Scientist: The target is the heme-degrading monooxygenase HmoB: MFVTMNRIPVNPEYAALFEQNFRERARLVDRMPGFIRNLVLRPQKPDQPYVVMTFWESEQHFKNWVESPEFKQGHARSGTLPREVFTGHSSLETFEVFTDSAALEATTS

The starting antibody Fv, numbered sequentially along each chain, is: VH: QVQLVQSGAEVKKPGASVKVSCKAFGYTFTDYSIHWVRQAPGQGLEWVGWIILSNGKTNYAQKFQGRVTMTRDTSISTAYMELSRLRSDDTAVYYCARFDYTKPALDIWGQGTMVTVSS VL: DIQMTQSPSSVSASVGDRVTIACRASESVYTFLNWYQQRPGKAPQLLIYAASKLHSGVPSRFSGSGSGTDFTLTINSLQPEDFATYYCQQVISTTRTFGGGTKLEIK

Modelled complex:
């Protein structure tokens, strides 16, 4: 299982615009082969970023998404937001899952 | 106790400026923004603008652009609103209110500061 | 700016009555719509946020509904302390706007 975290620094006074715009983007990824789930995390403090956390069957499935028309369509939507919505550049982190409590529970039953 | 305490009533002549203070108690000041809202006698609420307390960025209603300045001093947990070139229709109660980003909403209000501009 | 229109501008009602107050936005605000109560001579207080969520300590006789452009505040079984002015506010745009208010008076 492959996990991505995209950290998006958002001006908290514009959070409503960001959340509404993003809600439509997140639906596009749901159709992609190898998609497992997507979580969009709202920060608890104003200086923390939003985090888009996406679970994939493999790294290759994620790469296929990034190159897809669906990904480009989602980014075109976010391009309609005022520049003031963002306080900096997004930062992408990628992870391979090394342990999963749901998988461990399934193997011990 | 979470509260916002504002400076006292002001009487001004047309053309003068006023600076209202809003001191926060009982919470982490920089976790929020402050919005300023005014209410002329017998009238409704009018949004004046906001200030993000962590970085000092502001946004003002177009009607006040060029006449209002919002600042803060994080060392004393205090926000300020200064309105210049006062005229008689600026007579109002001026409220500060805390904006909770997670609702989002103005969840704590100051007691209000009456500003009277006598013509 | 998004214009917020409240109706009625005033309403007379008796203790125990059910009252509804309407708020209309000039364009969609989705669910980013708040309600405030202002008792005479007092600062406003948050009542409902996100169209339908009760703020902490608000009695359950208050409820909010709607999305997009049309919103309703409902007060079931009015109490003496509910006679006040009610304001809606949108928080979707970069400039916040309030409705004109609805004054709820005792009949």
């Amino acid at each position: 299982m492959f996990v991505t975290m995209n950290r998006i620094p958002v001006n908290p006074e514009y959070a409503a615009l960001f959340e509404q715009n993003f809600r439509e983007r997140a639906r596009l990824v749901d159709r992609m082969p190898g998609f497992i789930r997507n979580l969009v995390l709202r920060p608890q403090k104003p200086d923390q970023p939003y985090v888009v956390m996406t679970f994939w069957e493999s790294e290759q499935h994620f790469k296929n998404w990034v190159e897809s028309p669906e990904f480009k369509q989602g980014h075109a939507r976010s391009g309609t937001l005022p520049r003031e919505v963002f306080t900096g550049h997004s930062s992408l982190e990628t992870f391979e899952v090394f342990t999963d409590s749901a998988a461990l529970e399934a193997t011990t039953s | 106790q979470v509260q916002l305490v504002q400076s006292g009533a002001e009487v001004k002549k047309p053309g003068a400026s006023v600076k209202v203070s809003c001191k926060a108690f009982g919470y982490t000041f920089t976790d929020y923004s402050i919005h300023w809202v005014r209410q002329a006698p017998g009238q409704g609420l009018e949004w004046v603008g906001w200030i993000i307390l962590s970085n000092g960025k502001t946004n003002y209603a177009q009607k006040f652009q060029g006449r209002v300045t919002m600042t803060r001093d994080t060392s004393i947990s205090t926000a300020y609103m200064e309105l210049s070139r006062l005229r008689s229709d600026d007579t109002a109660v001026y409220y500060c209110a805390r904006f909770d980003y997670t609702k989002p909403a103005l969840d704590i209000w100051g007691q209000g500061t009456m500003v009277t501009v006598s013509s | 700016d998004i214009q917020m229109t409240q109706s009625p501008s005033s309403v007379s009602a008796s203790v125990g009555d059910r009252v509804t107050i309407a708020c209309r936005a000039s364009e969609s605000v989705y669910t980013f719509l708040n309600w405030y109560q202002q008792r005479p001579g007092k600062a406003p207080q948050l009542l409902i946020y996100a169209a339908s969520k009760l703020h902490s300590g608000v009695p359950s006789r208050f409820s909010g509904s709607g999305s997009g452009t049309d919103f309703t505040l409902t007060i079931n079984s009015l109490q003496p302390e509910d006679f006040a002015t009610y304001y809606c506010q949108q928080v979707i745009s970069t400039t916040r706007t309030f409705g004109g208010g609805t004054k709820l008076e005792i009949k």

Colleague: Nothing here is measured; all structures and outcomes are computed predictions.

Scientist: Is heavy-chain H35K+I52H deleterious to binding?

Colleague: Yes, it is predicted to be severely deleterious. Heavy-chain His35 hydrogen-bonds to target Glu13, a loop residue that both original side chains rest against. The mutant cannot be placed reliably. Lysine complements glutamate in charge, so fit may matter more here.

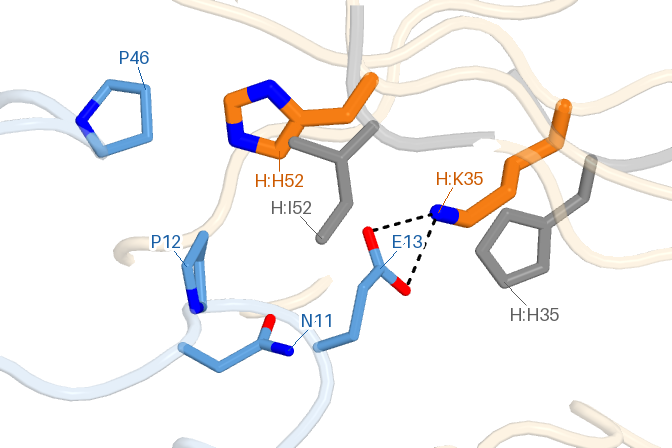
Heavy-chain H35K+I52H near target Pro12 and Glu13, with old side chains gray, new ones orange and target residues blue. Here and below, any dashes link polar atoms that lie close in one sampled model; the description keeps to bonds found in a majority of the models.

Scientist: What does heavy-chain Y101V + light-chain F32V do to affinity?

Colleague: It sharply reduces predicted affinity. Heavy-chain Tyr101 covers target Pro12, Glu13 and Pro46, while light-chain Phe32 meets target Ala16 on a helix. No dependable complex emerges, perhaps because valines lack the rings' reach.

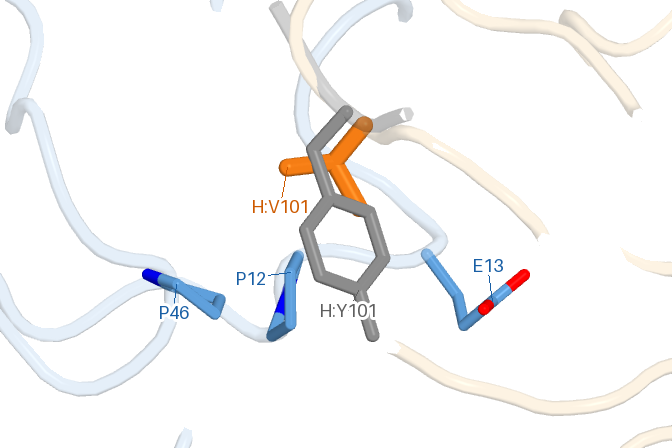
Heavy-chain Y101V beside target Pro12, Glu13 and Pro46.

Scientist: Is heavy-chain D31K+F99R expected to enhance or reduce affinity?

Colleague: It is expected to reduce it greatly. Heavy-chain Asp31 forms a salt bridge with target Lys45, and heavy-chain Phe99 lies against target Glu13. The mutant's placement is uncertain, but a lysine facing Lys45 could repel it.

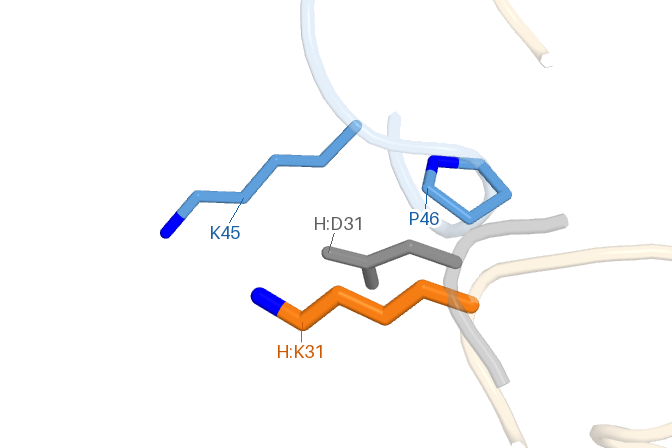
Heavy-chain D31K beside target Lys45 and Pro46.

Scientist: Does heavy-chain Y101I + light-chain Y30S cost us anything?

Colleague: Yes, much of the predicted binding is lost. This removes the ring on the target's prolines and another on target Gln20. With no trustworthy arrangement to inspect, lost aromatic surface is only a plausible cause.

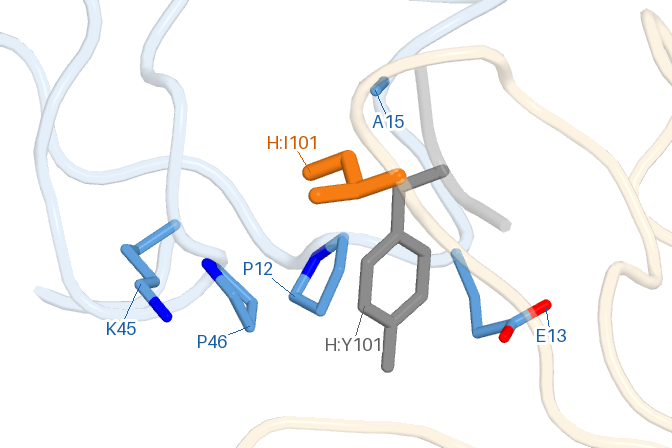
Heavy-chain Y101I near target Pro12, Glu13 and Pro46.

Scientist: Would heavy-chain S33R+Y101R strengthen the grip?

Colleague: No, the modelled grip is far weaker, with no settled binding mode. Small heavy-chain Ser33 hydrogen-bonds to target Glu13, where arginine may not fit, and the heavy-chain Tyr101 ring is again missing.

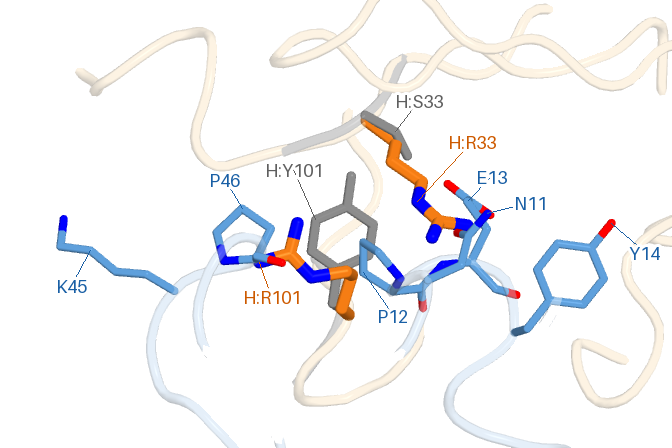
Heavy-chain S33R+Y101R overlaid on the earlier design's pose, near target Pro12, Glu13 and Pro46.

Scientist: Should heavy-chain F99R + light-chain I92Y be avoided?

Colleague: Not necessarily; it is predicted to be neutral. The arginine adds a salt bridge to target Glu13 and a hydrogen bond to the Pro12 backbone. The tyrosine keeps target Ala16 and Leu17 and adds Gln20. Losses, including the heavy-chain Asp31 salt bridge, may offset these gains.

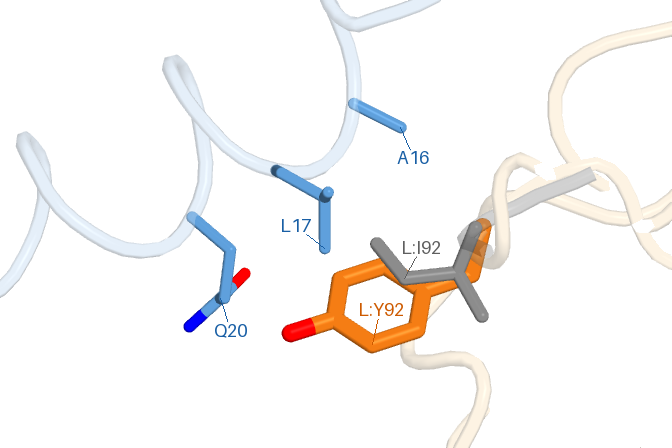
Light-chain I92Y beside target Ala16, Leu17 and Gln20.

Scientist: Is light-chain Y30A+I92W deleterious?

Colleague: No, it is computed to be neutral, so the starting design remains the incumbent. Alanine hardly reaches target Gln20, and tryptophan keeps target Leu17 but loses Ala16. Packing along this helix seems fairly forgiving.

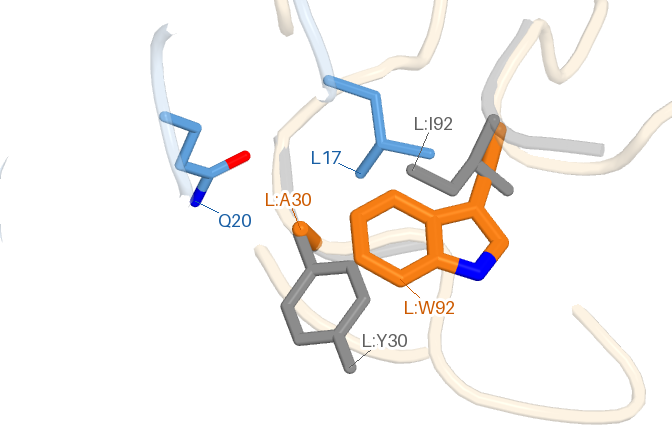
Light-chain Y30A+I92W near target Leu17 and Gln20, with the old binder overlaid on the new pose.

Scientist: What does heavy-chain T102K + light-chain F32N do to affinity?

Colleague: It raises predicted affinity, and this mutant becomes the incumbent. Where threonine has no lasting contact, the longer lysine reaches target Arg42 and hydrogen-bonds to Gln44. Heavy-chain Tyr101 trades target Glu13 for Ala15, Arg42 and the Pro43 backbone. The asparagine only grazes target Ala16 and Gln20, so the lysine looks the likelier contributor, though it is not tested alone.

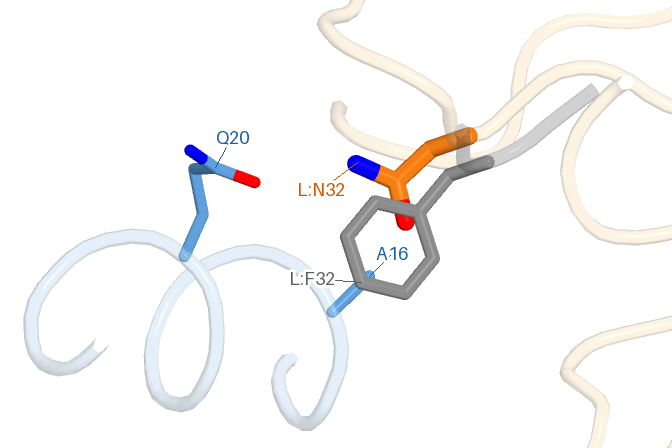
Light-chain F32N beside target Ala16 and Gln20.

Scientist: Is light-chain V91A+R96Q expected to be enhancing or reducing?

Colleague: It is expected to be neither, and the incumbent stays. Light-chain position 91 skims target Ala16 either way. Glutamine gives up arginine's salt bridge and backbone hydrogen bond to target Glu13, while heavy-chain Asp31 gains target Pro46. The glutamate's other partners may suffice.

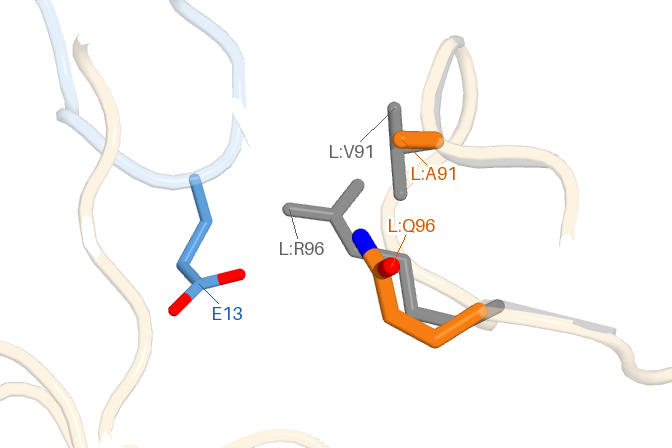
Light-chain V91A+R96Q near target Glu13.

Scientist: Does heavy-chain I52F+F99Y cost us any binding?

Colleague: Yes, predicted binding falls. The new phenylalanine keeps target Pro12 but exchanges Glu13 for Pro46. The tyrosine stays on Glu13, while heavy-chain His35 loses its packing there. Extra bulk may disturb the fit around the glutamate.

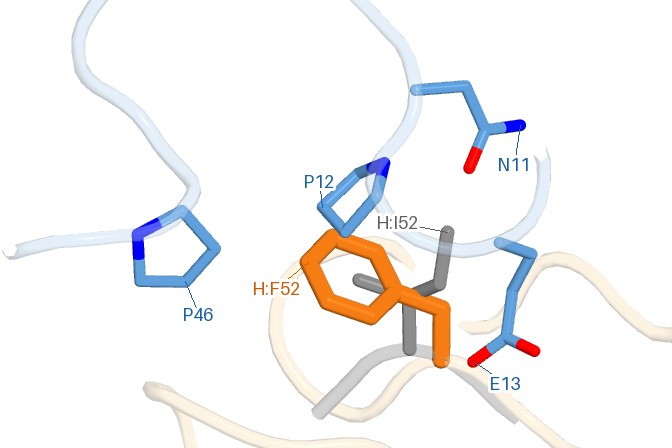
Heavy-chain I52F beside target Pro12, Glu13 and Pro46.

Scientist: Would light-chain N32F+T94M strengthen the grip?

Colleague: Yes, it strengthens modelled binding, and both substitutions carry forward. The restored phenylalanine lies against target Ala16 and Gln20. Compared with threonine, the longer methionine leaves target Glu13, keeps Tyr14 and reaches Glu84. Its backbone hydrogen-bonds to Tyr14, as does heavy-chain Asn59, while heavy-chain Tyr101 returns to Glu13. Either substitution could be responsible.

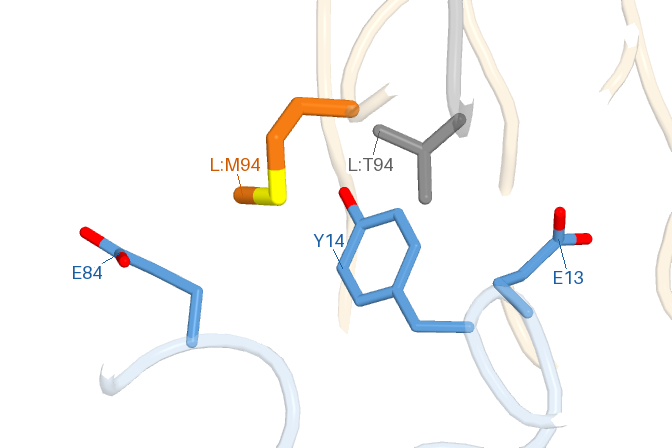
Light-chain T94M near target Glu13, Tyr14 and Glu84.

Scientist: Should light-chain I92V+R96N be avoided?

Colleague: Yes, predicted binding drops. Valine loses target Ala16 and scarcely meets Leu17, while asparagine loses arginine's bonds to target Glu13. The heavy-chain Asn59 hydrogen bond also goes. Since an earlier mutant tolerates losing light-chain Arg96, reduced helix packing may matter, but the effects are not separated.

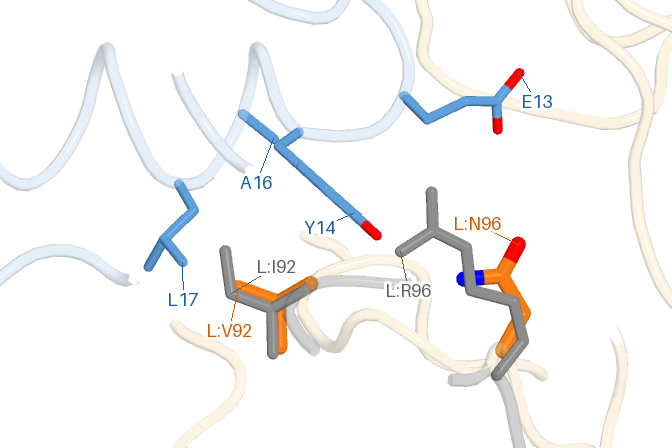
Light-chain I92V+R96N near target Glu13, Ala16 and Leu17.

Scientist: Is light-chain S93R+M94L deleterious?

Colleague: Yes, it is predicted to be. Arginine, like serine, only brushes target Tyr14. Leucine still meets target Tyr14 and Glu84, but the backbone hydrogen bond to Tyr14 disappears, suggesting a shift in this antibody loop.

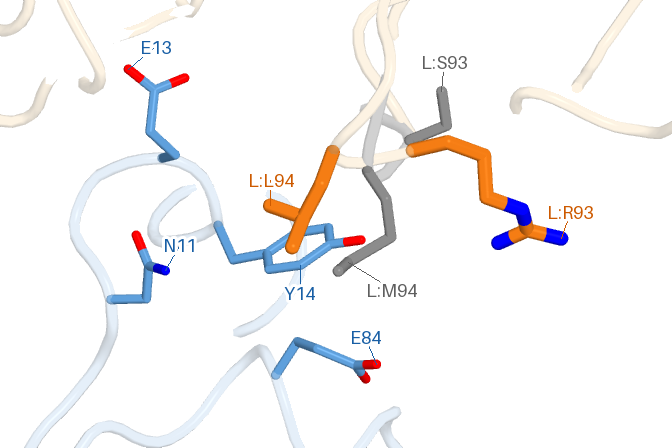
Light-chain S93R+M94L near target Tyr14 and Glu84.

Scientist: What does light-chain S93G do to affinity?

Colleague: It raises computed affinity, giving a new incumbent. The contacts do not explain why: glycine remains marginal to target Tyr14, and light-chain Phe32 loses target Gln20. Glycine's backbone freedom might let the loop settle more comfortably.

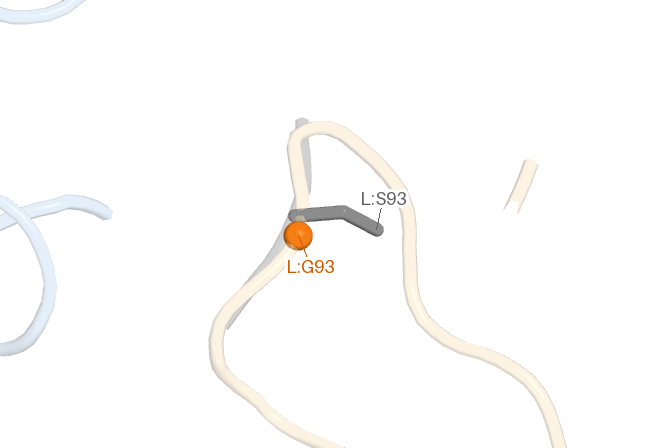
Light-chain S93G, with no target residue close enough to be drawn.

Scientist: Is heavy-chain S33H expected to enhance or reduce affinity?

Colleague: It is expected to reduce it sharply. Histidine retains a hydrogen bond to target Glu13 and presses against Pro12 and Glu13, but heavy-chain Ile52 loses both residues and heavy-chain Tyr101 loses Glu13. The ring probably crowds its neighbours, consistent with the earlier arginine mutant here.

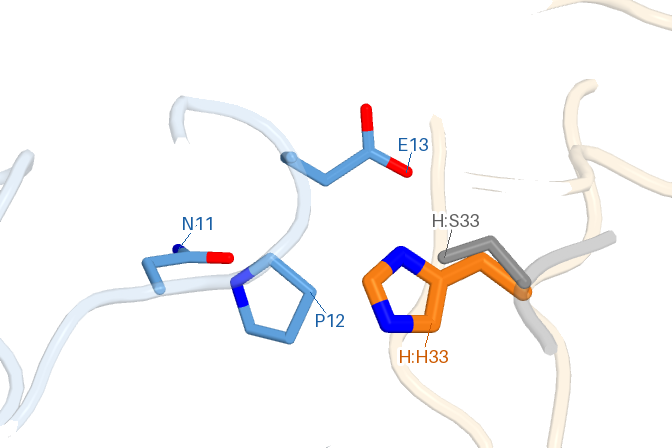
Heavy-chain S33H beside target Asn11, Pro12 and Glu13.

Scientist: Does heavy-chain P104L + light-chain Y30E cost us anything?

Colleague: Yes, predicted binding is lost. Leucine meets target Ala16 more fully than proline, and glutamate forms a salt bridge with target Arg23. However, tyrosine's packing and hydrogen bond to target Glu24 vanish, and light-chain Ile92 moves from target Leu17 to Gln20. The new contacts apparently do not compensate.

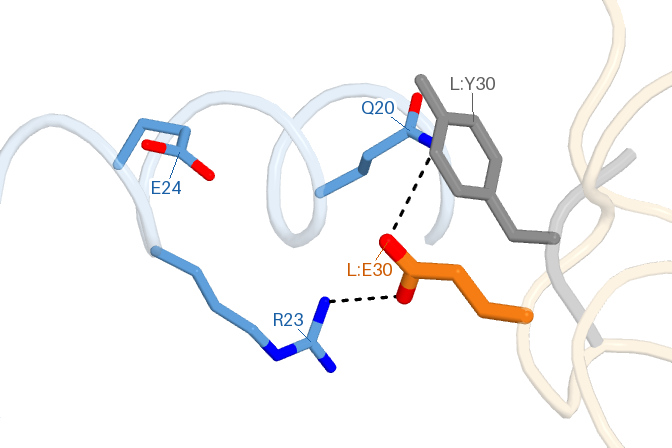
Light-chain Y30E beside target Gln20, Arg23 and Glu24.

Scientist: Would light-chain I92Y+M94L strengthen the grip?

Colleague: No, modelled binding stays roughly where it is, and the incumbent stands. Tyrosine adds target Gln20, and leucine adds target Leu17 while keeping the backbone hydrogen bond to Tyr14. That hints that the drop with light-chain S93R+M94L owes more to the arginine, though the backgrounds differ.

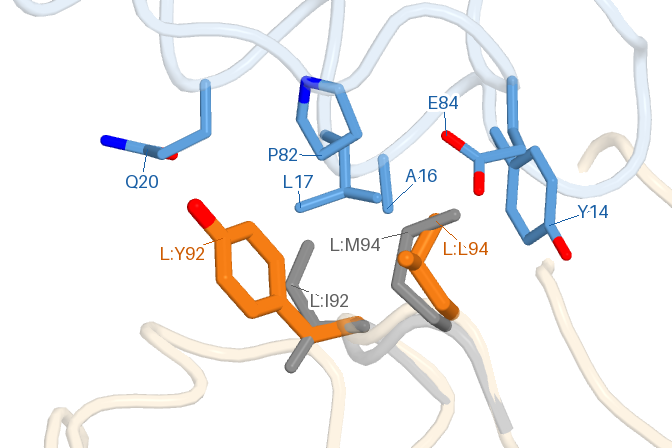
Light-chain I92Y+M94L near target Tyr14, Leu17, Gln20 and Glu84.

Scientist: Which design ranks highest overall?

Colleague: The one carrying heavy-chain T102K and light-chain S93G+T94M. It has a confidently modelled interface and is predicted to bind far better than the start: VH: QVQLVQSGAEVKKPGASVKVSCKAFGYTFTDYSIHWVRQAPGQGLEWVGWIILSNGKTNYAQKFQGRVTMTRDTSISTAYMELSRLRSDDTAVYYCARFDYKKPALDIWGQGTMVTVSS VL: DIQMTQSPSSVSASVGDRVTIACRASESVYTFLNWYQQRPGKAPQLLIYAASKLHSGVPSRFSGSGSGTDFTLTINSLQPEDFATYYCQQVIGMTRTFGGGTKLEIK

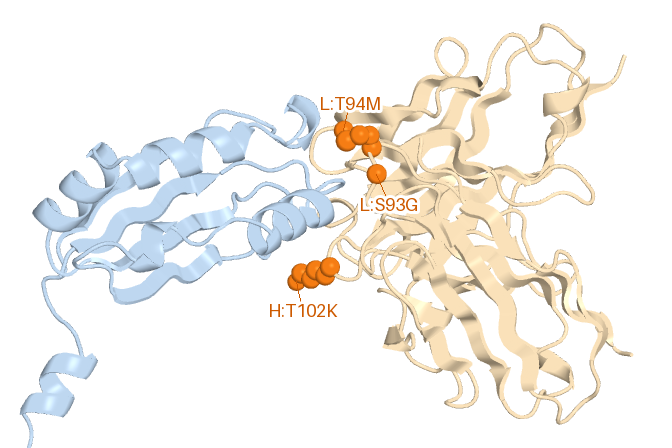
The whole final complex, with the target pale blue, the binder pale orange and side chains that differ from the start as orange spheres.

Scientist: What does this target want from a binder?

Colleague: The predictions favor a snug site around target Glu13, with hydrogen bonds from heavy-chain Ser33, His35 and Trp50 and packing from heavy-chain Ile52 and Phe99. Light-chain Arg96 adds a salt bridge, though one mutant does as well without it. Nearby, they favor aromatic heavy-chain Tyr101 over target Pro12 and Pro46, acidic heavy-chain Asp31 facing target Lys45, and a long hydrogen-bond donor, heavy-chain Lys102, reaching target Gln44.

On the light chain, they favor Gly93 followed by methionine, or perhaps leucine, against target Tyr14. Light-chain Tyr30, Phe32 and a side chain at least as large as isoleucine at 92 cover the target's helical residues, where more variation is tolerated.

They argue most directly against bulk at heavy-chain position 33. From paired substitutions only, they also discourage replacing heavy-chain Tyr101, reversing the charge of heavy-chain Asp31, and putting rings at heavy-chain position 52 beside target Glu13.